The target is a LytR/AlgR family response regulator transcription factor from Flavobacterium gyeonganense.

Target sequence: MRKIFIKDGEKRYFIQLDEIYLIESLENYTRLFFQGTKALQRRSLRQWEEMLDQTIFFRINRTEIINIHYIQELNRTSAGKLEVKLKTGELLEVSNRQAVKLKNINRI

Starting binder: DRRERRRRLIARLLIQRFNYLFDRFREELAEYEASGGDPEIQERVYDIFDELQTTVMILRKKGAASERIERKYQRAERRFIRVFIGKQ

The predicted pose of the binder on its target:
């Protein structure tokens, strides 16, 4: 399970699963972030969760799934919310419910 | 219990769907090749392969992807890559 075939507009190609670092909900689509680029997909975050290993591709809130191997830092904000900084530069808020689950994950 | 019966039913239906999609993949790919590369058939094969990939990934997560299912998927993937990816 190292590659995934994707359809992105007119483009058809394989990408490496482990290069995806963020999946973002965008209205009726999701946006895959990999290799410094983005691909728009007609799948929901729930459909991604059904396909992907959730201990690696972890849903952090209503709109975002991250690849935990790209976590650079986990910090708490002054408001007490858990925040993830990705190695790729994104700074993302983790919902309270998902923060409990994220702290319990045994793998890095 | 009812949850366990539901899980078994879902897995059985996914296996049936996988086998259906695998057969459709072989049929449509043969039609694509016989047509000399019809782009409308090519797009249908793309869609079928996408569904086959999705189905096997779900089966794997559920622990329901048998050795036979994995062999079928590997054959489909190798043919798909050979026919469509090597052309680009």
């Amino acid at each position: 399970m190292r590659k995934i075939f994707i359809k992105d507009g007119e483009k058809r190609y394989f990408i490496q699963l482990d290069e995806i670092y963020l999946i973002e909900s965008l209205e009726n689509y999701t946006r895959l972030f990999f290799q410094g680029t983005k691909a728009l997909q007609r799948r929901s975050l729930r459909q991604w969760e059904e396909m992907l290993d959730q201990t690696i591709f972890f849903r952090i809130n209503r709109t975002e799934i991250i690849n935990i191997h790209y976590i650079q830092e986990l910090n708490r904000t002054s408001a007490g919310k858990l925040e993830v900084k990705l190695k790729t530069g994104e700074l993302l808020e983790v919902s309270n419910r998902q923060a409990v689950k994220l702290k319990n994950i045994n793998r890095i | 219990d009812r949850r366990e019966r539901r899980r078994r039913l879902i897995a059985r239906l996914l296996i049936q769907r996988f086998n259906y999609l695998f057969d459709r993949f072989r049929e449509e790919l043969a039609e694509y090749e016989a047509s000399g590369g019809d782009p409308e058939i090519q797009e249908r094969v793309y869609d079928i392969f996408d569904e086959l990939q999705t189905t096997v990934m779900i089966l794997r997560k559920k622990g329901a992807a048998s050795e036979r299912i994995e062999r079928k998927y590997q054959r489909a993937e190798r043919r798909f890559i050979r026919v469509f990816i090597g052309k680009q």

Every structure and outcome here is a computed prediction, and none has been tested by experiment.

We begin with Q53→I + K61→L, both in the binder's second helix. Q53 rests on the target's I4 and F5 and hydrogen-bonds to the F5 backbone, while K61 lies against target E50, M51 and L52 and bonds to the backbone of E49 and L52. This variant is predicted to underperform the starting design, which remains our reference. It has no reliable docked position, perhaps because neither new side chain can make hydrogen bonds.

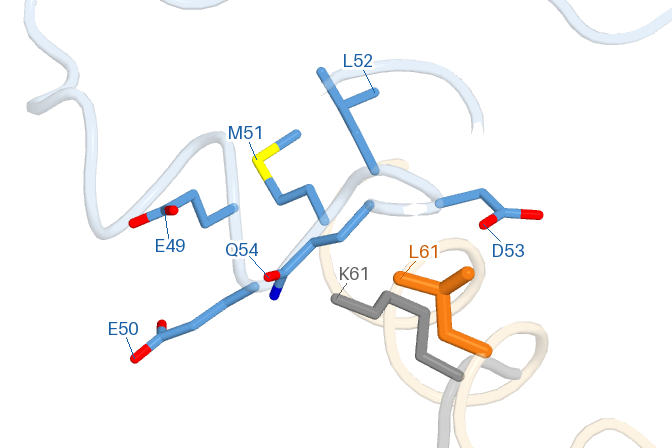
K61→L near target residues E49 to Q54, with the old side chain gray, the new one orange and the target's residues blue. These views use one predicted model apiece and draw its polar contacts as dashes; the description keeps to bonds found in a majority of the models.

Now take Q53→M + E77→D. Q53 holds that same strand of the target, and E77, in the third helix, only grazes target F14. As a result of these mutations, much predicted affinity is lost. Again the binder cannot be placed with confidence. Both variants give up the Q53 backbone bond, which suggests that it matters, though neither tests it alone.

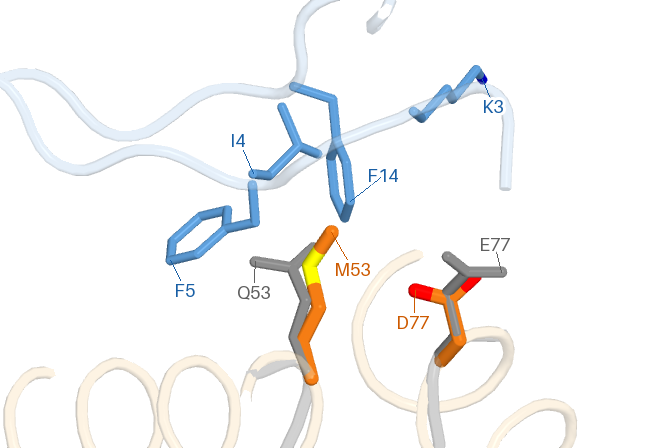
Q53→M + E77→D laid onto the reference's pose, with target K3, I4, F5 and F14.

In F49→M + I58→H, we replace a ring that meets target F5 and F14, and a branched side chain that sits on target E50 and M51. Following this change, modelled binding is sharply reduced. No convincing complex emerges. Methionine lacks the flat aromatic face and histidine is more polar than isoleucine, so either could undermine the nonpolar packing.

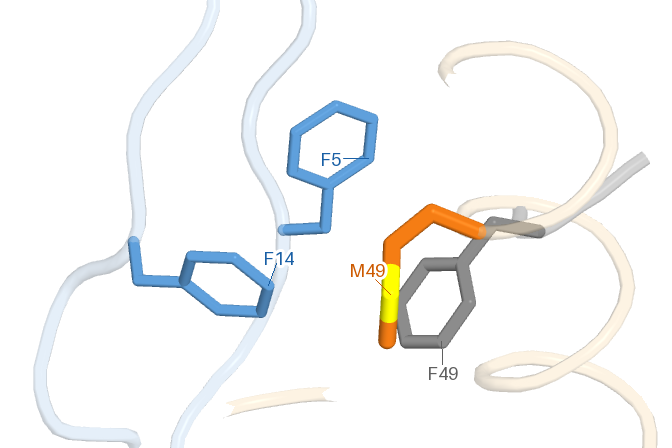
F49→M beside the target's F5 and F14.

Next comes Y46→W + T54→A + Y73→F + I81→Y. On the target, Y46 touches F5 and R12, T54 touches M51 and hydrogen-bonds to R43, and I81 touches F14; Y73 has no steady partner. When these are introduced, the predicted complex is tighter, and it becomes the reference. W46 and Y81 keep their partners, A54 keeps only M51, and F73 stays off the interface. Binder E43 gains a salt bridge to target K7, while binder F49 and F80 leave F14. Larger rings may cover the target better, but we cannot credit any one mutation.

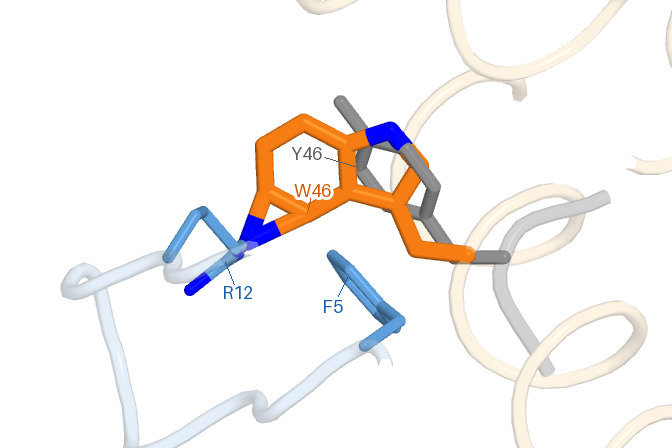
Y46→W beside the target's F5 and R12.

Consider D50→L + K61→N. D50 forms a salt bridge with target R43, and K61 reaches the target backbone at E49 and L52. Once the pair is introduced, the computed interaction strengthens greatly, so we carry both forward. L50 packs against target F5 and K7, and N61 bonds to the backbone of target E50, M51 and L52. Plausibly, leucine extends the nonpolar patch while a short amide suits the end of the target's helix.

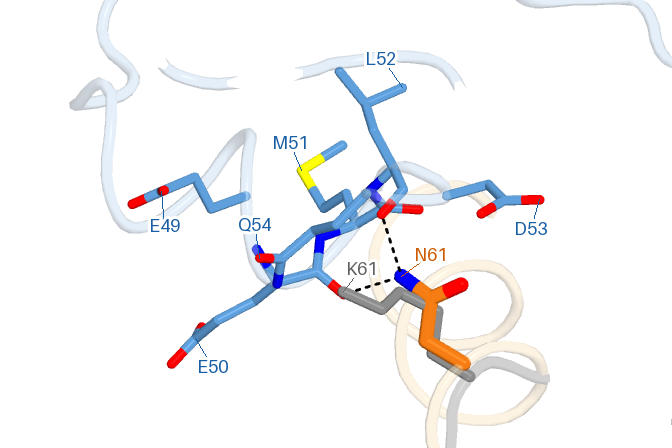
K61→N alongside target residues E49 to Q54.

With Q42→V + L50→F, we alter one position without steady target contact and the leucine on target F5 and K7. The binder carrying them is predicted to fall far short of the reference. V42 still has no partner. F50 adds contact with target R43, including a backbone hydrogen bond, and binder F49, F80 and I85 pick up target F14, but binder E43 and W46 lose target K7. The ring may shift the binder unfavorably, and valine is also a poorer helix former.

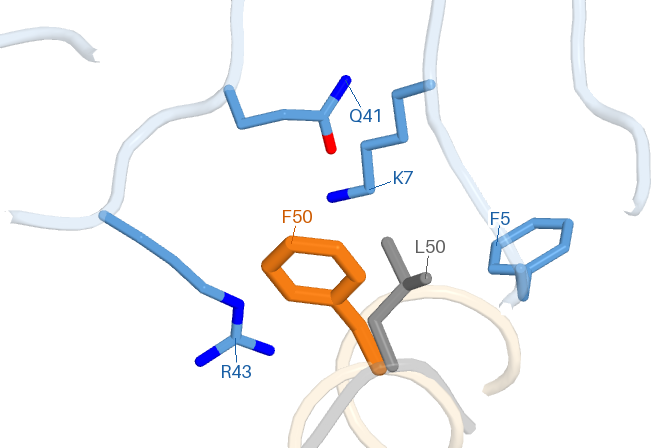
L50→F among the target's F5, K7, Q41 and R43.

We turn to A54→F + N61→W. The alanine sits on target M51, and the asparagine bonds to the nearby target backbone. As a result, predicted affinity drops steeply. F54 reaches target I4, R43, W48 and M51, but W61 merely brushes the target. Binder I58 loses target E50, and binder E70 loses a salt bridge to target R2. The added bulk probably props the helix away.

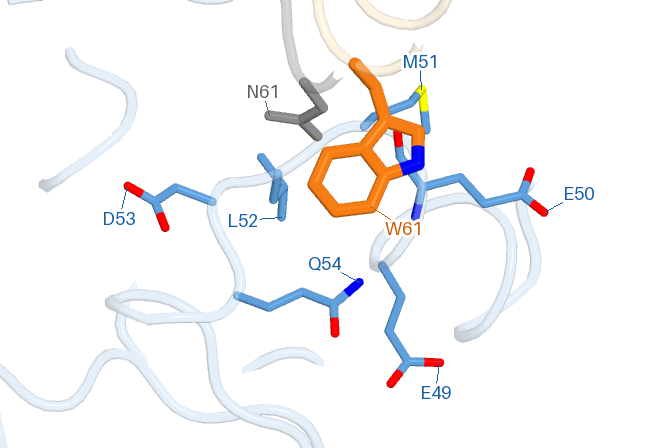
N61→W next to target residues E49 to Q54.

In E51→L + Y81→N, binder E51 starts out paired with target R43, and Y81 lies on target F14. Following these mutations, modelled binding is greatly reduced. L51 finds no steady partner, although N81 still touches F14. Binder F49 and F80 regain F14, while W46 loses target K7 and I85 loses target F5. Giving up both a charge pair and a broad ring is the likely cost.

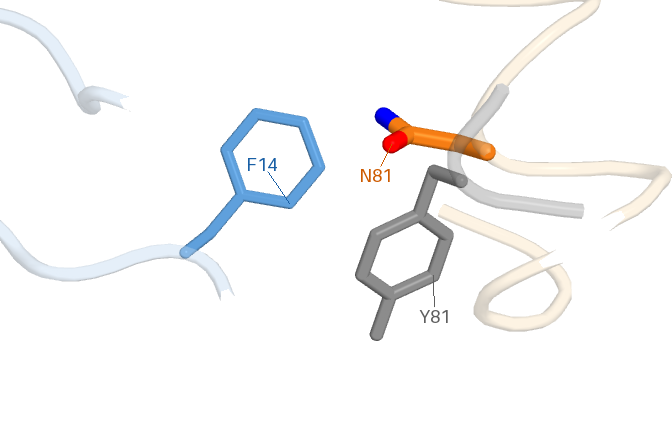
Y81→N beside the target's F14.

Next, F49→W + N61→Q enlarges both the ring on target F5 and the amide that bonds to the target backbone at E50 to L52. When they are introduced, the predicted complex is weaker. W49 stays on F5, while Q61 lies along target M51 to D53 and bonds to the D53 backbone instead. One extra carbon seems to carry the amide past its earlier partners, though the tryptophan may share the blame.

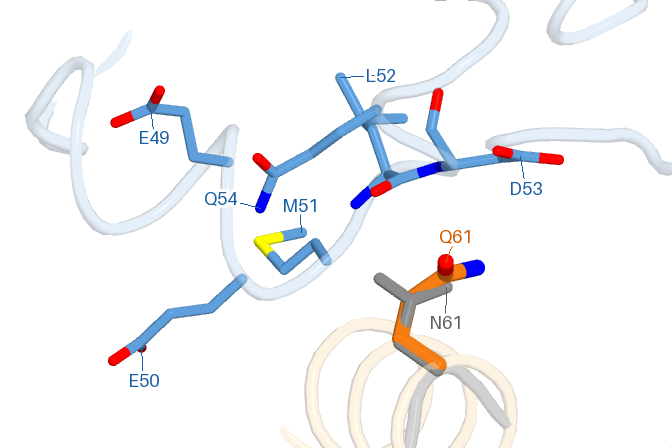
Q replacing N at binder position 61, alongside target residues E49 to Q54.

Take W46→L + R60→Q. W46 covers target F5, K7 and R12, and R60 presses on target R2, a like charge. Once these are introduced, the computed interaction persists essentially unaltered, and we keep the reference. L46 retains all three partners and Q60 hydrogen-bonds to R2, while binder E70 loses R2 and I85 loses F5. Leucine may be enough at 46, or a loss there may cancel a gain at 60.

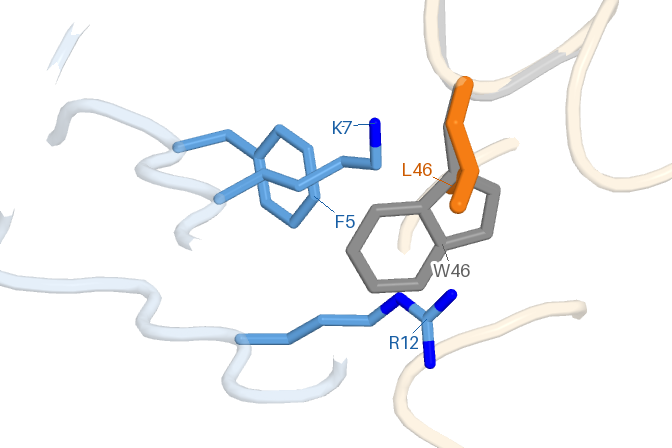
W46→L against the target's F5, K7 and R12.

With N61→F + F80→I, we change the backbone-binding amide and a third-helix ring on target F5. This binder is predicted to underperform the reference. I80 still meets F5, and F61 lies on target L52 and D53 without hydrogen bonds; the bridge from binder E70 to target R2 also goes. Nonpolar contact at 61 appears a poor substitute for those bonds, and the smaller residue at 80 may contribute.

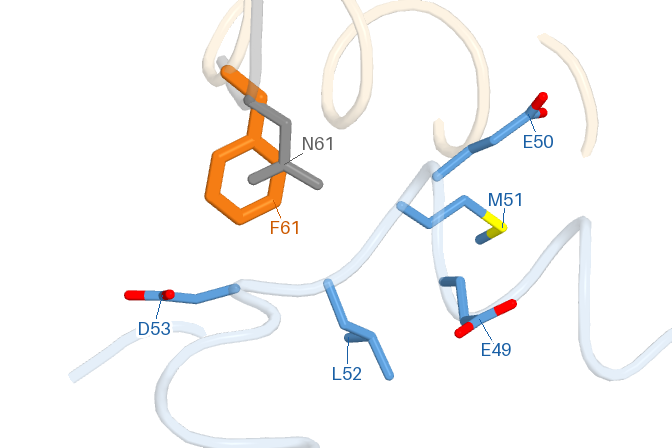
N61→F next to target residues E49 to D53.

Now E43→K + A54→T. Binder E43 bridges to target K7 and R12, and A54 touches target M51. As a result of the pair, predicted affinity is lost. T54 keeps M51 and hydrogen-bonds to target R43, but K43 has no steady partner. Two more salt bridges disappear, binder D47 to target K7 and binder E51 to target R43. A positive charge facing this basic surface is the likeliest problem.

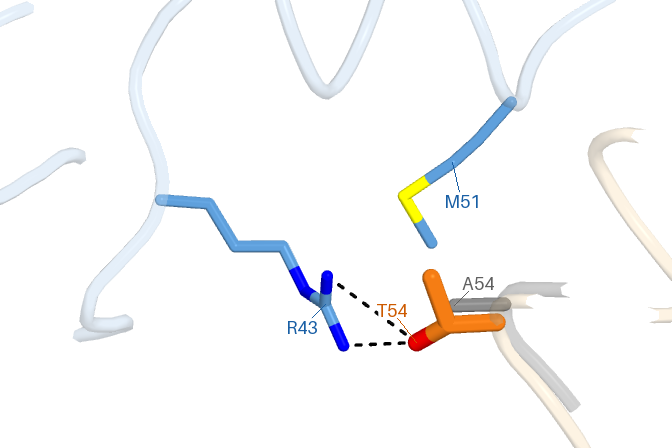
A54→T beside the target's R43 and M51.

In V56→A + R60→N, the valine has no steady target contact, and the arginine sits against target R2. Following these mutations, modelled binding is enhanced, giving us a new reference. Neither new residue holds on to the target, and binder E70 loses its bridge to R2. Relief of charge repulsion may help, but glutamine also removed that charge, in a variant with no net gain. Alanine's preference for helices could matter too.

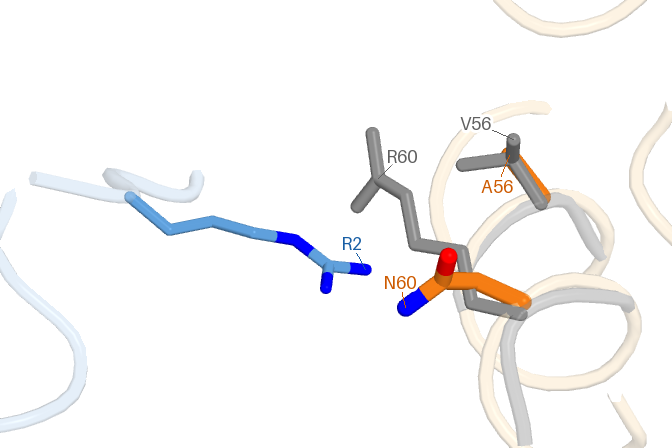
R60→N + V56→A, with the target's R2.

We move to W46→A + I58→T. The tryptophan spans target F5, K7 and R12, and the isoleucine meets target E50 and M51. When these are introduced, the predicted complex is weaker. A46 keeps only K7, T58 keeps only E50, and binder Y81 loses its contact with F5, although N61 now packs on M51. Both replacements probably leave too little nonpolar surface.

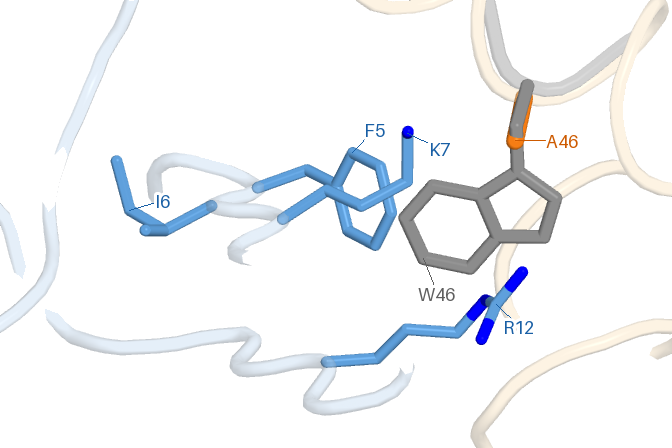
W46→A near the target's F5, I6, K7 and R12.

Consider N61→W + F80→V. In this reference, N61 bonds to the backbone of target E50 and L52, and F80 rests on target F5. Once they are introduced, the computed interaction weakens. W61 lies along target M51 to D53 with a bond to the M51 backbone; V80 still touches F5, but binder Y81 no longer does. As before, a large ring at 61 and a smaller residue at 80 seem a poor trade.

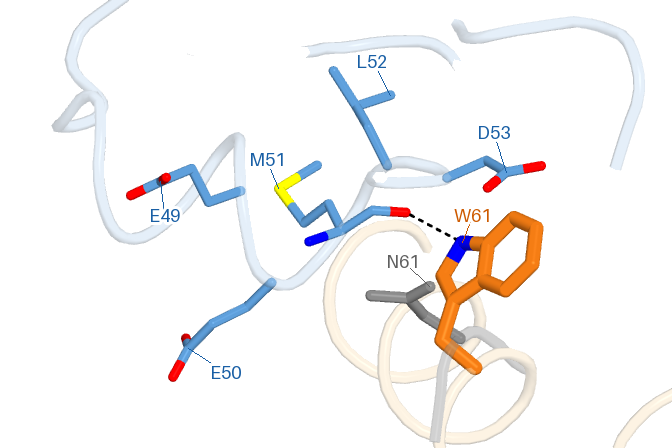
N61→W alongside target residues E49 to D53.

Q42→M + E70→R changes two positions that currently have no steady target contact. The binder carrying them is predicted to roughly match the reference, which we retain. M42 just grazes target R12 and R70 finds no partner, so both sites are probably peripheral.

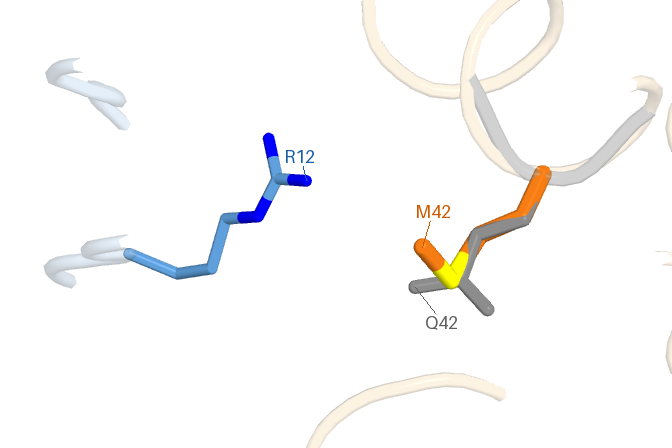
Q42→M near the target's R12.

Now take D47→S + F49→L + M57→I + I58→M, all in the second helix. On the target, D47 pairs with K7, F49 meets F5, M57 touches I4, L17 and M51, and I58 touches E50 and M51. As a result, a great deal of predicted affinity is lost. The binder has no dependable placement, so contacts cannot identify the cause. Removing a salt bridge while reshaping three packing residues may simply be too much.

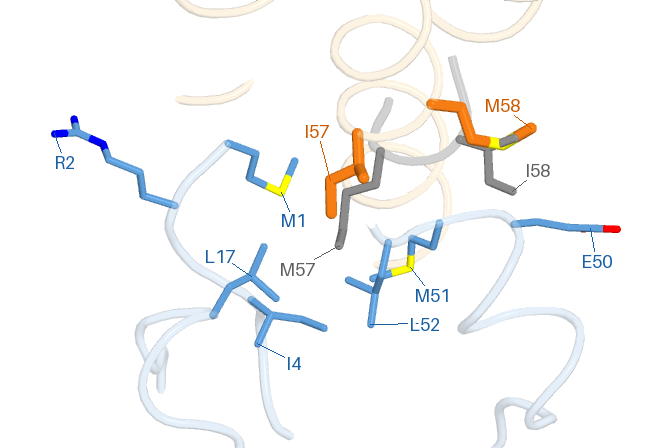
M57→I + I58→M with the target's M1, R2, I4, L17, E50, M51 and L52.

The best design overall is therefore the reference established by V56→A + R60→N, which also carries Y46→W + T54→A + Y73→F + I81→Y and D50→L + K61→N. Its interface is modelled with confidence, and it is predicted to bind far better than the starting design.

Final binder: DRRERRRRLIARLLIQRFNYLFDRFREELAEYEASGGDPEIQERVWDIFLELQATAMILNNKGAASERIERKFQRAERRFYRVFIGKQ

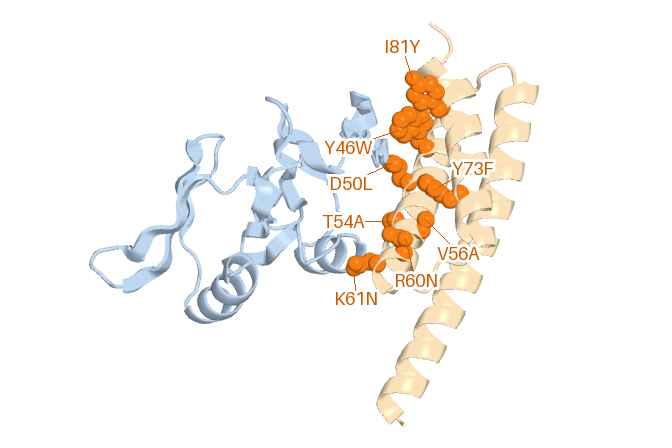
The whole final complex, with the target pale blue, the binder pale orange and side chains that differ from the start as orange spheres.

So what does this target want? Mutations always came together, so each preference is an inference. The predictions favor nonpolar cover over target F5, supplied by binder W46, F49, L50, F80, Y81 and I85, with Y81 also reaching target F14. Leucine appears tolerable at 46, while phenylalanine is favored at 49 and 80. Around target M51, they favor a small alanine at binder position 54, with M57 and I58 beside it.

They also favor two amides that bond to the target's backbone, Q53 to F5 and the short N61 to E50 and L52. Acidic binder residues complete the interface: E43 and D47 pair with target K7, E43 also with target R12, and E51 with target R43.

On the binder, the predictions argue against positive charge at 43 and perhaps 60, bulky rings at 50, 54 and 61, nonpolar replacements for either amide, and small or polar residues at 46, 58 and 81.